# Fitting a nanobody to the edge of a response regulator

How do you grip a surface where greasy and charged side chains sit side by side? The target is a two-component system response regulator from Termititenax, possibly just one domain of it. The site mixes isoleucines with glutamates, arginine and lysine, and it includes a β-strand edge, so a binder has to cover hydrocarbon while leaving polar groups with partners or access to water. Every structure and outcome here is computed, so however believable a binding effect looks, it is a prediction and not a measurement.

Target sequence: MAHKIFIIDDEKSILFLSKAILVTAGYSVSTESDSTRAYQAVLNAKPDLILMDIAMPEVNGIELARNIRANPTLKDTHIFALTGMPELINEHNRIYFEKIIIKPFHMDSLLAELKNFFAGQIVAAYAEKK

Starting nanobody: QVKLQESGGGLVQPGESLTLSCAVSVRTFSIDDWGWYRQAPGKQREMVASIFSRGETHYLDSVKGRFTVSRDNTKNTVKLQMNSLKPEDTAIYYCNAATQPDVIITFYWGQGTQVTVSS

Structure prediction before any mutation:
């Protein structure tokens, strides 16, 4: 089964390009450009990982991430911040995110990080059973 | 592969002290920031203390003056000295570390250590 990635960003060109590259790499990809619809879209998709822009109009990514973390049906969903404003994630709200990927970035770097992350999830799950 | 291991938790009476320690399993990584977080039953995880690479520290208001965070960059460890413990300090305490290579900041979390202050 392909890993399910959900990309949330108000810039539609970023969504289109990122989706195309991640689908070619073998991921199942959904996108949402409207921050006011993103929470329900995530709840419907139940992705393995969200790539989330933080500085979005209407609903910012910090509040969205907090709401996602508060929902137990999404307890297994991971969140990477994918943002040009990393300073919005501080010591108080970093609890919602596994990583910050700072824009601009090379897609090869994102692909490598995703590969390592999902490989590390397999190792961590095995270690918890011991 | 990177794991944080907390130690030093336990059951204490009000007014007593504990020292929490945390170490990283791989000593070749440079840690930019360390933090201590706690989570009481039914509550969200919250920052208790943080210490940055240049030595700056930040504290949760309710623990200021009672808790002291420190780091040892040679050993890649962080400690939390908890004095004058109160029942409301009861929680699972988590070690957190942040690395910031070029464009990716990764947050690492320990498994947690229980601190219980009897009421």
């Amino acid at each position: 089964m392909a890993h399910k990635i959900f990309i949330i960003d108000d810039e539609k060109s970023i969504l289109f390009l990122s989706k195309a590259i991640l689908v070619t790499a073998g991921y199942s990809v959904s996108t949402e450009s409207d921050s006011t619809r993103a929470y329900q879209a995530v709840l419907n998709a139940k992705p393995d990982l969200i790539l989330m822009d933080i500085a979005m109009p209407e609903v910012n990514g910090i509040e969205l991430a907090r709401n996602i973390r508060a929902n137990p049906t999404l307890k297994d969903t991971h969140i990477f911040a994918l943002t040009g404003m990393p300073e919005l994630i501080n010591e108080h709200n970093r609890i919602y995110f596994e990583k910050i990927i700072i824009k601009p970035f090379h897609m090869d770097s994102l692909l490598a990080e995703l590969k390592n992350f999902f490989a590390g999830q397999i190792v961590a799950a095995y270690a918890e059973k011991k | 592969q990177v794991k944080l291991q907390e130690s030093g938790g336990g059951l204490v009476q009000p007014g007593e002290s504990l020292t929490l320690s945390c170490a990283v399993s791989v000593r070749t990584f440079s840690i930019d920031d360390w933090g201590w977080y706690r989570q009481a039953p039914g509550k969200q995880r919250e920052m208790v203390a943080s210490i940055f690479s240049r030595g700056e520290t930040h504290y949760l208001d309710s623990v200021k003056g009672r808790f002291t965070v420190s780091r040892d960059n040679t050993k890649n460890t962080v400690k939390l000295q908890m004095n004058s413990l109160k029942p409301e300090d009861t929680a699972i305490y988590y070690c957190n570390a942040a690395t910031q290579p070029d464009v990716i900041i990764t947050f690492y979390w320990g498994q947690g250590t229980q601190v219980t202050v009897s009421s």

Numbering runs sequentially along each chain and follows no antibody scheme. In the starting model, the binder's CDR3 pairs backbone to backbone with target Glu98, Ile100 and Ile102, while its framework lies against the target stretch from Glu91 to Tyr96. All mutations are in the binder. Each mutant is built on and compared with the baseline, meaning the best design so far.

## 1. p.Phe107Leu

With p.Phe107Leu, the nanobody is a poorer predicted binder. In CDR3, Phe107 rests against target Ile89, Arg94, Phe97, Glu98 and Ile100. Leucine keeps the backbone hydrogen bond to Glu98 but loses both isoleucines, which suggests that it is too small to span this hydrophobic patch. A new contact between binder Ile104 and target Ile101 does not make up for it.

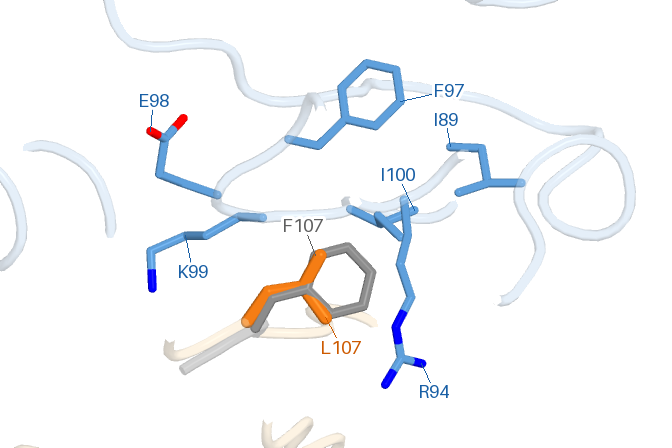
p.Phe107Leu beside target Ile89, Arg94, Phe97 and Ile100, with the old side chain gray, the new one orange and target residues blue. Throughout, dashed lines are the polar contacts of just the one model drawn; some don't hold up in repeat predictions, and the text doesn't count them.

## 2. p.Ser53Leu

The p.Ser53Leu mutant is neither a better nor a poorer predicted binder. This CDR2 position makes no lasting contact as serine or leucine, so the added hydrocarbon presumably has nothing to bury against. The baseline stays.

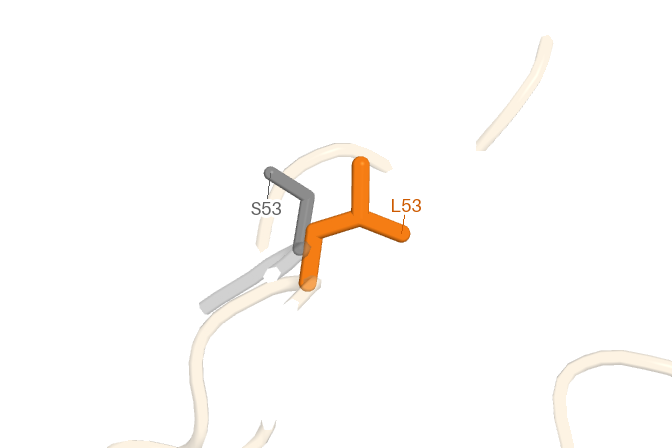
p.Ser53Leu, with no target residue near enough to draw.

## 3. p.Ala98Pro + p.Asp102Arg

Combining p.Ala98Pro + p.Asp102Arg gives a far poorer predicted binder. These CDR3 residues originally only graze the target, Ala98 at Arg94 and Asp102 at Ile102, and the mutant cannot be placed reliably at all. Proline restricts the backbone and removes an amide hydrogen, while arginine reverses a charge. Either could upset the loop.

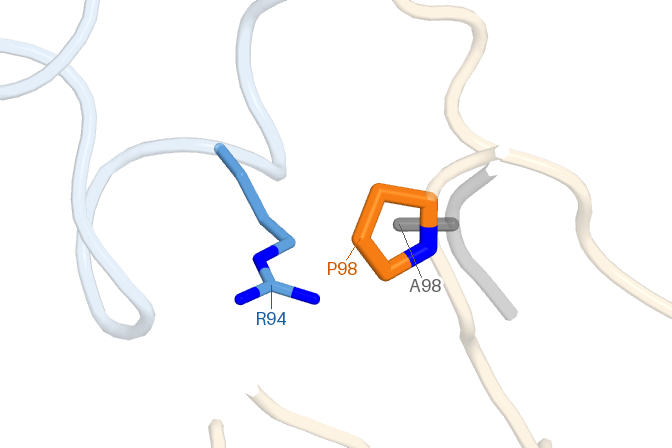
p.Ala98Pro and target Arg94.

## 4. p.Asp33Gln + p.Val103Arg

The pair p.Asp33Gln + p.Val103Arg makes an about equally good predicted binder and is not kept. In CDR1, Asp33's salt bridge with target Arg94 gives way to glutamine hydrogen bonds with Glu91 and Arg94. In CDR3, Arg103 keeps the backbone bond to target Ile102, leans on that residue and hydrogen-bonds to the backbone of target Lys103 and Pro104. Meanwhile binder Ile105 loses Ile102, and binder Ile104 picks up target Ile101. Gains and losses may simply cancel.

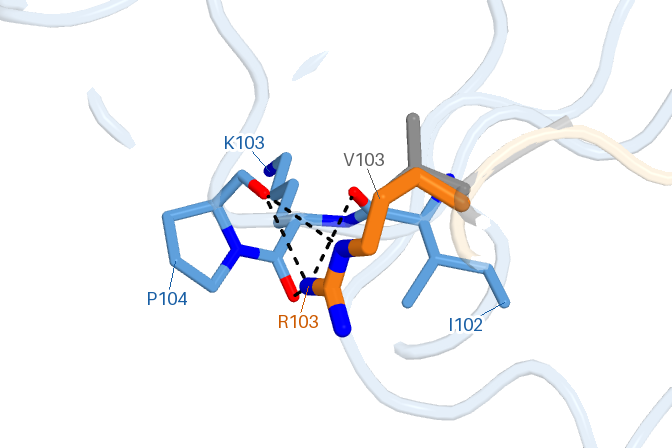
p.Val103Arg with target Ile102, Lys103 and Pro104.

## 5. p.Asp33Gln + p.Ile104Tyr

A far poorer predicted binder results from p.Asp33Gln + p.Ile104Tyr. Gln33 again trades the salt bridge for hydrogen bonds. Where CDR3's Ile104 touched target Glu113, tyrosine also reaches Ile101 and Ser109 and bonds to the backbone of Ser109 and Leu110, but binder Thr106 stops resting on target Lys99. Since Gln33 was tolerated in mutant 4, I suspect the bulky ring strains the strand pairing, although Arg103 could have masked a cost there.

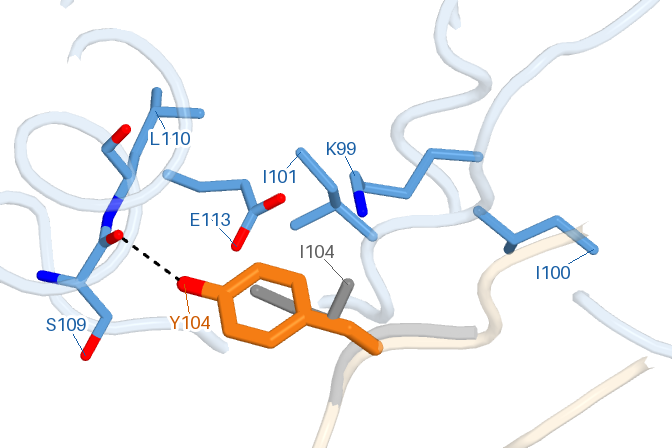
p.Ile104Tyr among target Lys99, Ile101, Ser109, Leu110 and Glu113.

## 6. p.Ile105Leu + p.Phe107Gln

The double mutant p.Ile105Leu + p.Phe107Gln is a much poorer predicted binder. In CDR3, Ile105 covers target Ile100 and Ile102, whereas leucine reaches only Ile100. Gln107 hydrogen-bonds to the backbone of target Arg94 and Phe97, but gives up the backbone bond to Glu98 and all the ring's packing except on Arg94. Binder Tyr37 also slips off Arg94. A polar amide seems a poor trade on this greasy patch, though both mutations may contribute.

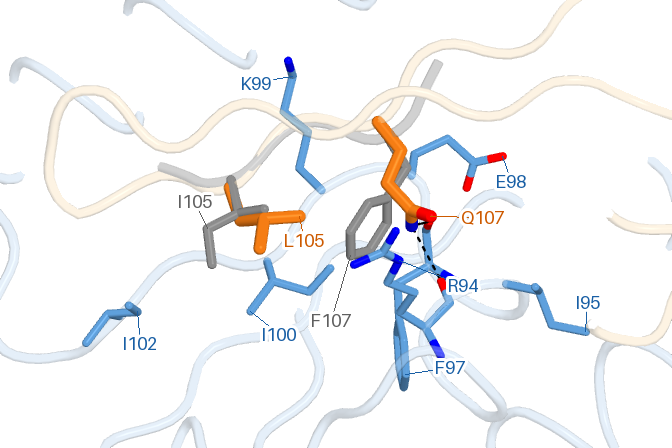
p.Ile105Leu + p.Phe107Gln facing target Arg94, Phe97, Glu98, Ile100 and Ile102.

## 7. p.Asp33Ser + p.Ile104Leu

Introducing p.Asp33Ser + p.Ile104Leu yields a poorer predicted binder. Ser33 still hydrogen-bonds to target Arg94, but without the charge pairing. Leu104 keeps target Glu113 and adds Lys99. The cost could come from the lost salt bridge or from giving up isoleucine's β-branch, which suits an extended strand.

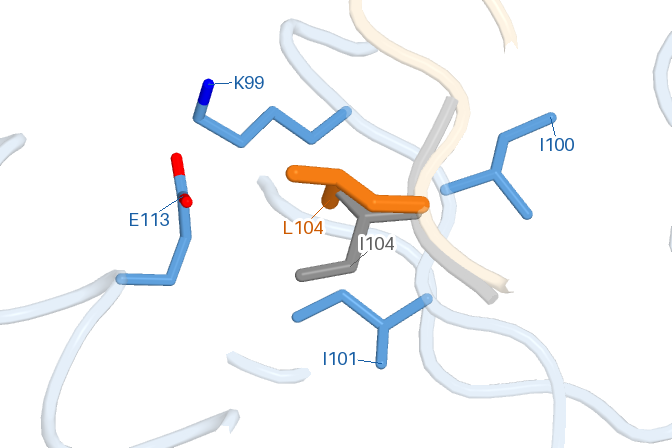
p.Ile104Leu near target Lys99, Ile100, Ile101 and Glu113.

## 8. p.Asp33Trp + p.Phe52His

Carrying p.Asp33Trp + p.Phe52His, the nanobody is a poorer predicted binder. Trp33 lies against target Glu91 and Arg94 in place of the salt bridge. In CDR2, Phe52 only brushed Glu91, and histidine makes no persistent contact. Binder Phe107 also loses target Ile89, so the indole may be crowding this corner, but neither mutation is tested alone.

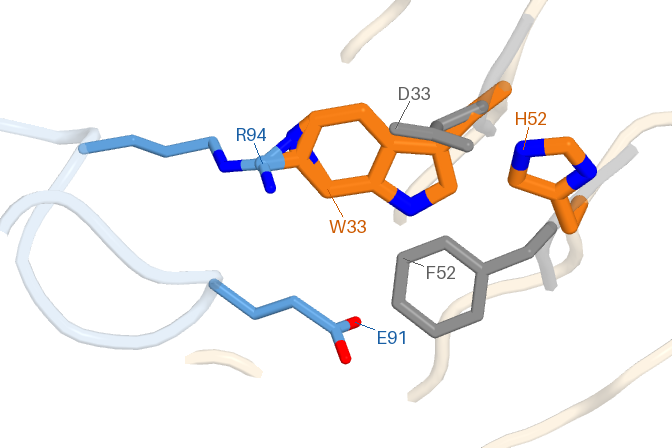
p.Asp33Trp + p.Phe52His with target Glu91 and Arg94.

## 9. p.Val103Ala

As a predicted binder, p.Val103Ala is on a par with the baseline, which stays. The hydrogen bond to target Ile102 belongs to the backbone, so it survives trimming the side chain. Together with mutant 4, this suggests a permissive position.

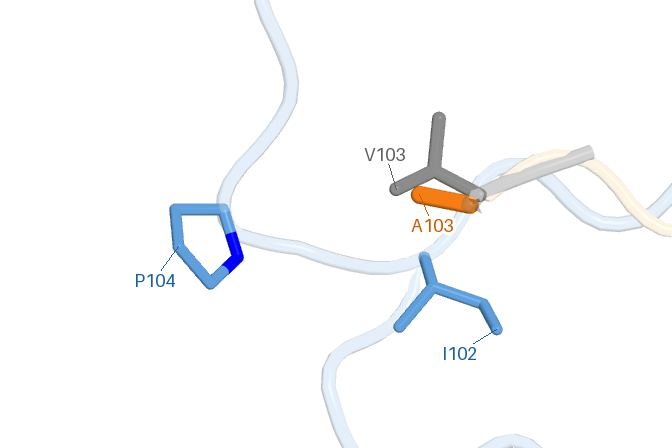
p.Val103Ala next to target Ile102 and Pro104.

## 10. p.Ile105Val + p.Phe107Ile

With p.Ile105Val + p.Phe107Ile we get a poorer predicted binder. Both backbone bonds hold, but Val105 falls short of target Ile102, and Ile107 packs only against Arg94 and Ile100. Binder Tyr37 and Thr106 also lose their packing on target Arg94 and Lys99, respectively. Staying hydrophobic is apparently not enough when the side chains shrink.

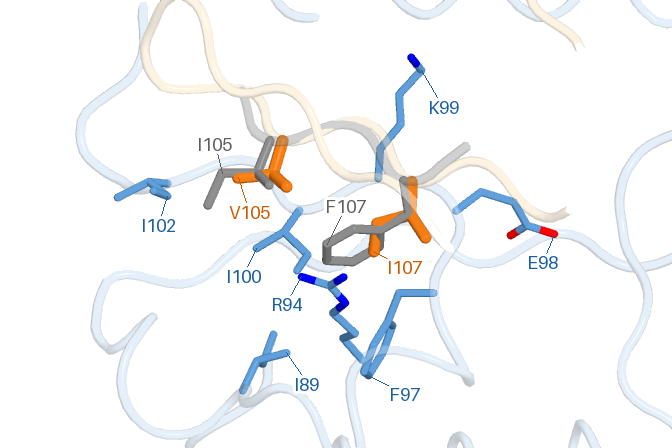
p.Ile105Val + p.Phe107Ile opposite target Ile89, Arg94, Phe97, Ile100 and Ile102.

## 11. p.Phe29Leu + p.Ser30Thr

The pair p.Phe29Leu + p.Ser30Thr gives a better predicted binder and becomes the baseline. Neither CDR1 position holds a contact with the target, before or after. Elsewhere, binder Gln44 now rests on target Ile95, and binder Ile104 on target Ile101. The latter also appears in mutants 1, 6 and 10, so it hardly explains the gain. An indirect effect on loop shape is possible.

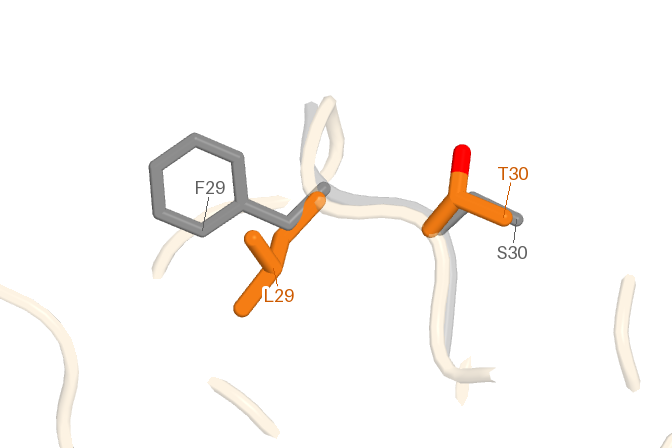
p.Phe29Leu + p.Ser30Thr, with no target residue within drawing range.

## 12. p.Asp102Gly

Adding p.Asp102Gly makes a better predicted binder, and the mutation is carried forward. This CDR3 position has no stable contact in either design, so contacts offer no explanation. Glycine allows backbone angles that other residues resist, which might ease the turn into the paired strand. Losing the charge could also matter.

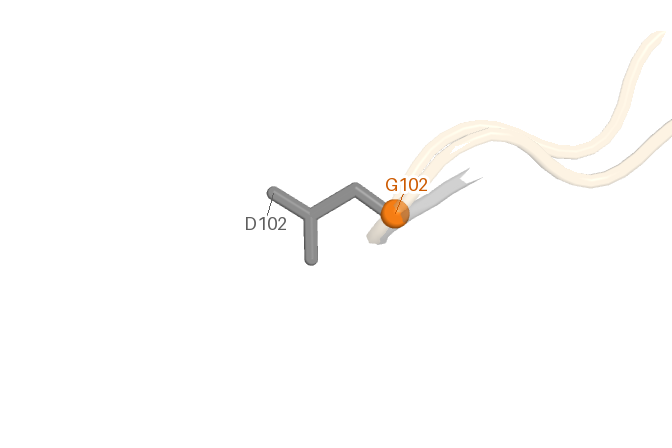
p.Asp102Gly, with no target residue close enough to show.

## 13. p.Thr99Val + p.Pro101Asp

A better predicted binder comes from p.Thr99Val + p.Pro101Asp, and both mutations join the baseline. Neither CDR3 position engages the target in its old or new form, but binder Val103 now packs against target Ile102. Perhaps releasing the proline or making position 99 nonpolar lets the loop settle closer. The two effects cannot be separated.

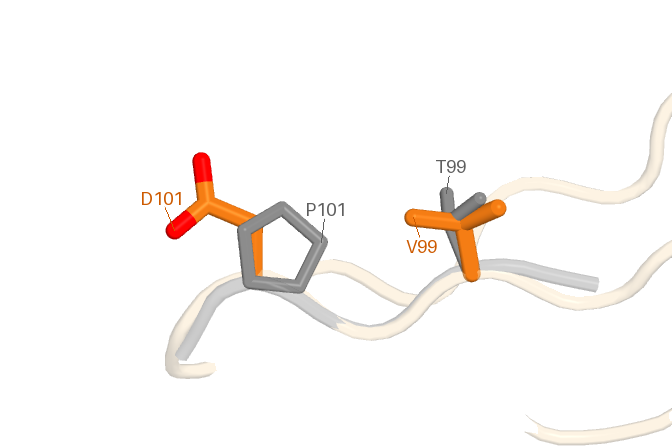
p.Thr99Val + p.Pro101Asp, with no target residue nearby to draw.

## 14. p.Ile105Phe

On its own, p.Ile105Phe makes the nanobody a poorer predicted binder. Phenylalanine keeps the backbone bond and packing with target Ile100 but loses Ile102, just as leucine and valine did. Since a larger residue also misses that contact, shape seems to matter as well as size.

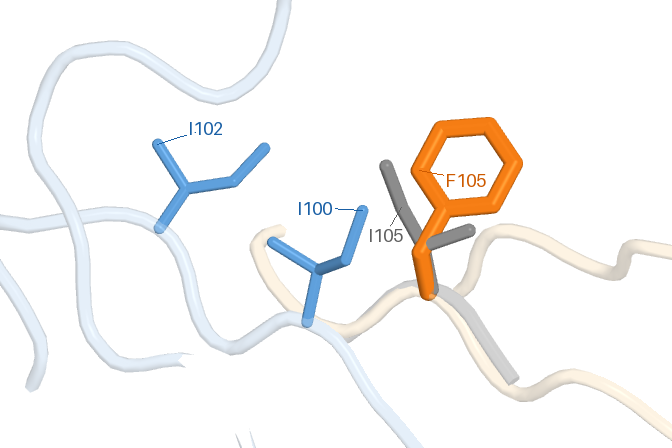
p.Ile105Phe with target Ile100 and Ile102.

## 15. p.Ile104Pro + p.Ile105Ala

The combination p.Ile104Pro + p.Ile105Ala is a far poorer predicted binder. In the baseline, these isoleucines cover target Ile100, Ile101, Ile102 and Glu113, but the mutant has no trustworthy bound arrangement. Proline fits badly within a β-strand and alanine strips away hydrophobic surface, so the pairing plausibly comes apart.

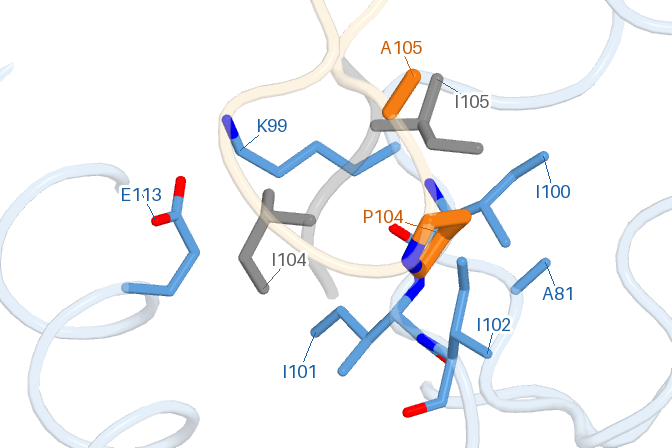
p.Ile104Pro + p.Ile105Ala laid onto the earlier design's pose, near target Ile100, Ile101, Ile102 and Glu113.

## 16. p.Ser53Leu + p.Glu56Ile

Together, p.Ser53Leu + p.Glu56Ile produce a poorer predicted binder. Neither CDR2 position has a lasting target contact in either design, so the interface gives no reason. Leu53 alone changed little on the earlier baseline, which points tentatively to Ile56 or to the two hydrophobic residues in combination.

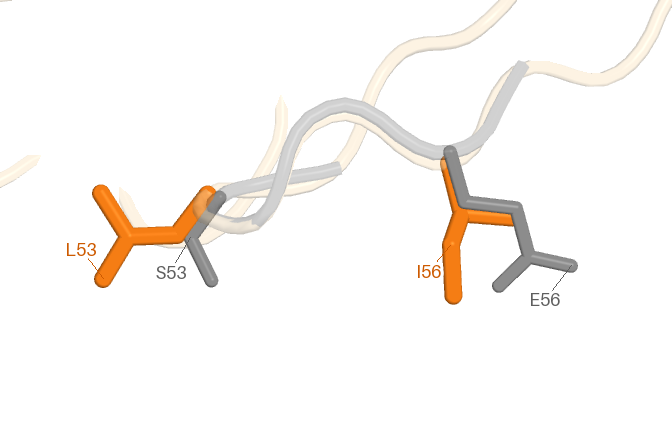
p.Ser53Leu + p.Glu56Ile, with no target residue near enough to appear.

## 17. p.Ile105Ala

The single mutant p.Ile105Ala is a poorer predicted binder. Alanine keeps its backbone bond and contact with target Ile100, but its methyl group cannot reach Ile102. The drop is smaller than in mutant 15, which implies that Pro104 did additional damage there.

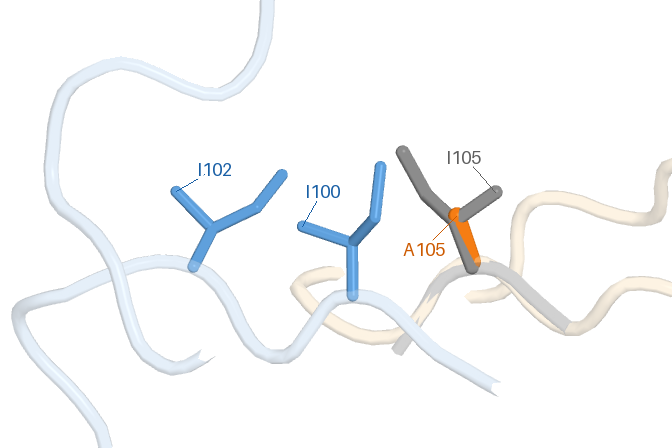
p.Ile105Ala across from target Ile100 and Ile102.

## What this target wants from a binder

The best design is mutant 13, carrying p.Phe29Leu + p.Ser30Thr + p.Thr99Val + p.Pro101Asp + p.Asp102Gly. It is a far better predicted binder than the start, with a confidently modelled interface.

Final nanobody: QVKLQESGGGLVQPGESLTLSCAVSVRTLTIDDWGWYRQAPGKQREMVASIFSRGETHYLDSVKGRFTVSRDNTKNTVKLQMNSLKPEDTAIYYCNAAVQDGVIITFYWGQGTQVTVSS

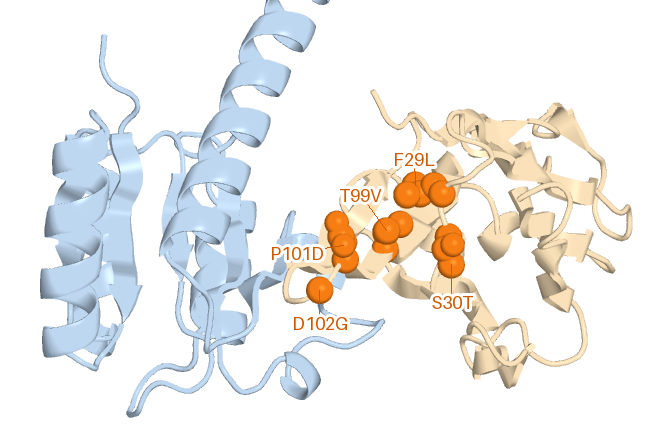
The whole final complex, with the target pale blue, the binder pale orange and side chains that differ from the start as orange spheres.

The predictions favor a CDR3 that pairs with the target's strand edge through the backbones of binder residues 103, 105 and 107. They favor phenylalanine at 107, spanning target Ile89, Phe97 and Ile100, and isoleucine at 105, the only residue tried there that covers both Ile100 and Ile102. Position 103 is forgiving. Ile104 and Asp33, the salt-bridge partner of target Arg94, are the safest choices at their positions, though both were changed only in double mutants.

Around this core, binder Tyr37, Met47 and Trp109 pack against target Glu91, His92 and Ile95 between them, while Gln44, His58, Asn96 and Thr106 supply hydrogen bonds. None of these was mutated, so their importance is inferred from the model alone.

All the predicted gains come from CDR1 and CDR3 positions that make no lasting target contact, though such positions are not automatically safe to change. The predictions argue against shrinking or reshaping residues 105 and 107, against proline in the paired strand and, less firmly, against bulky rings at 33 or 104, even when those rings add contacts.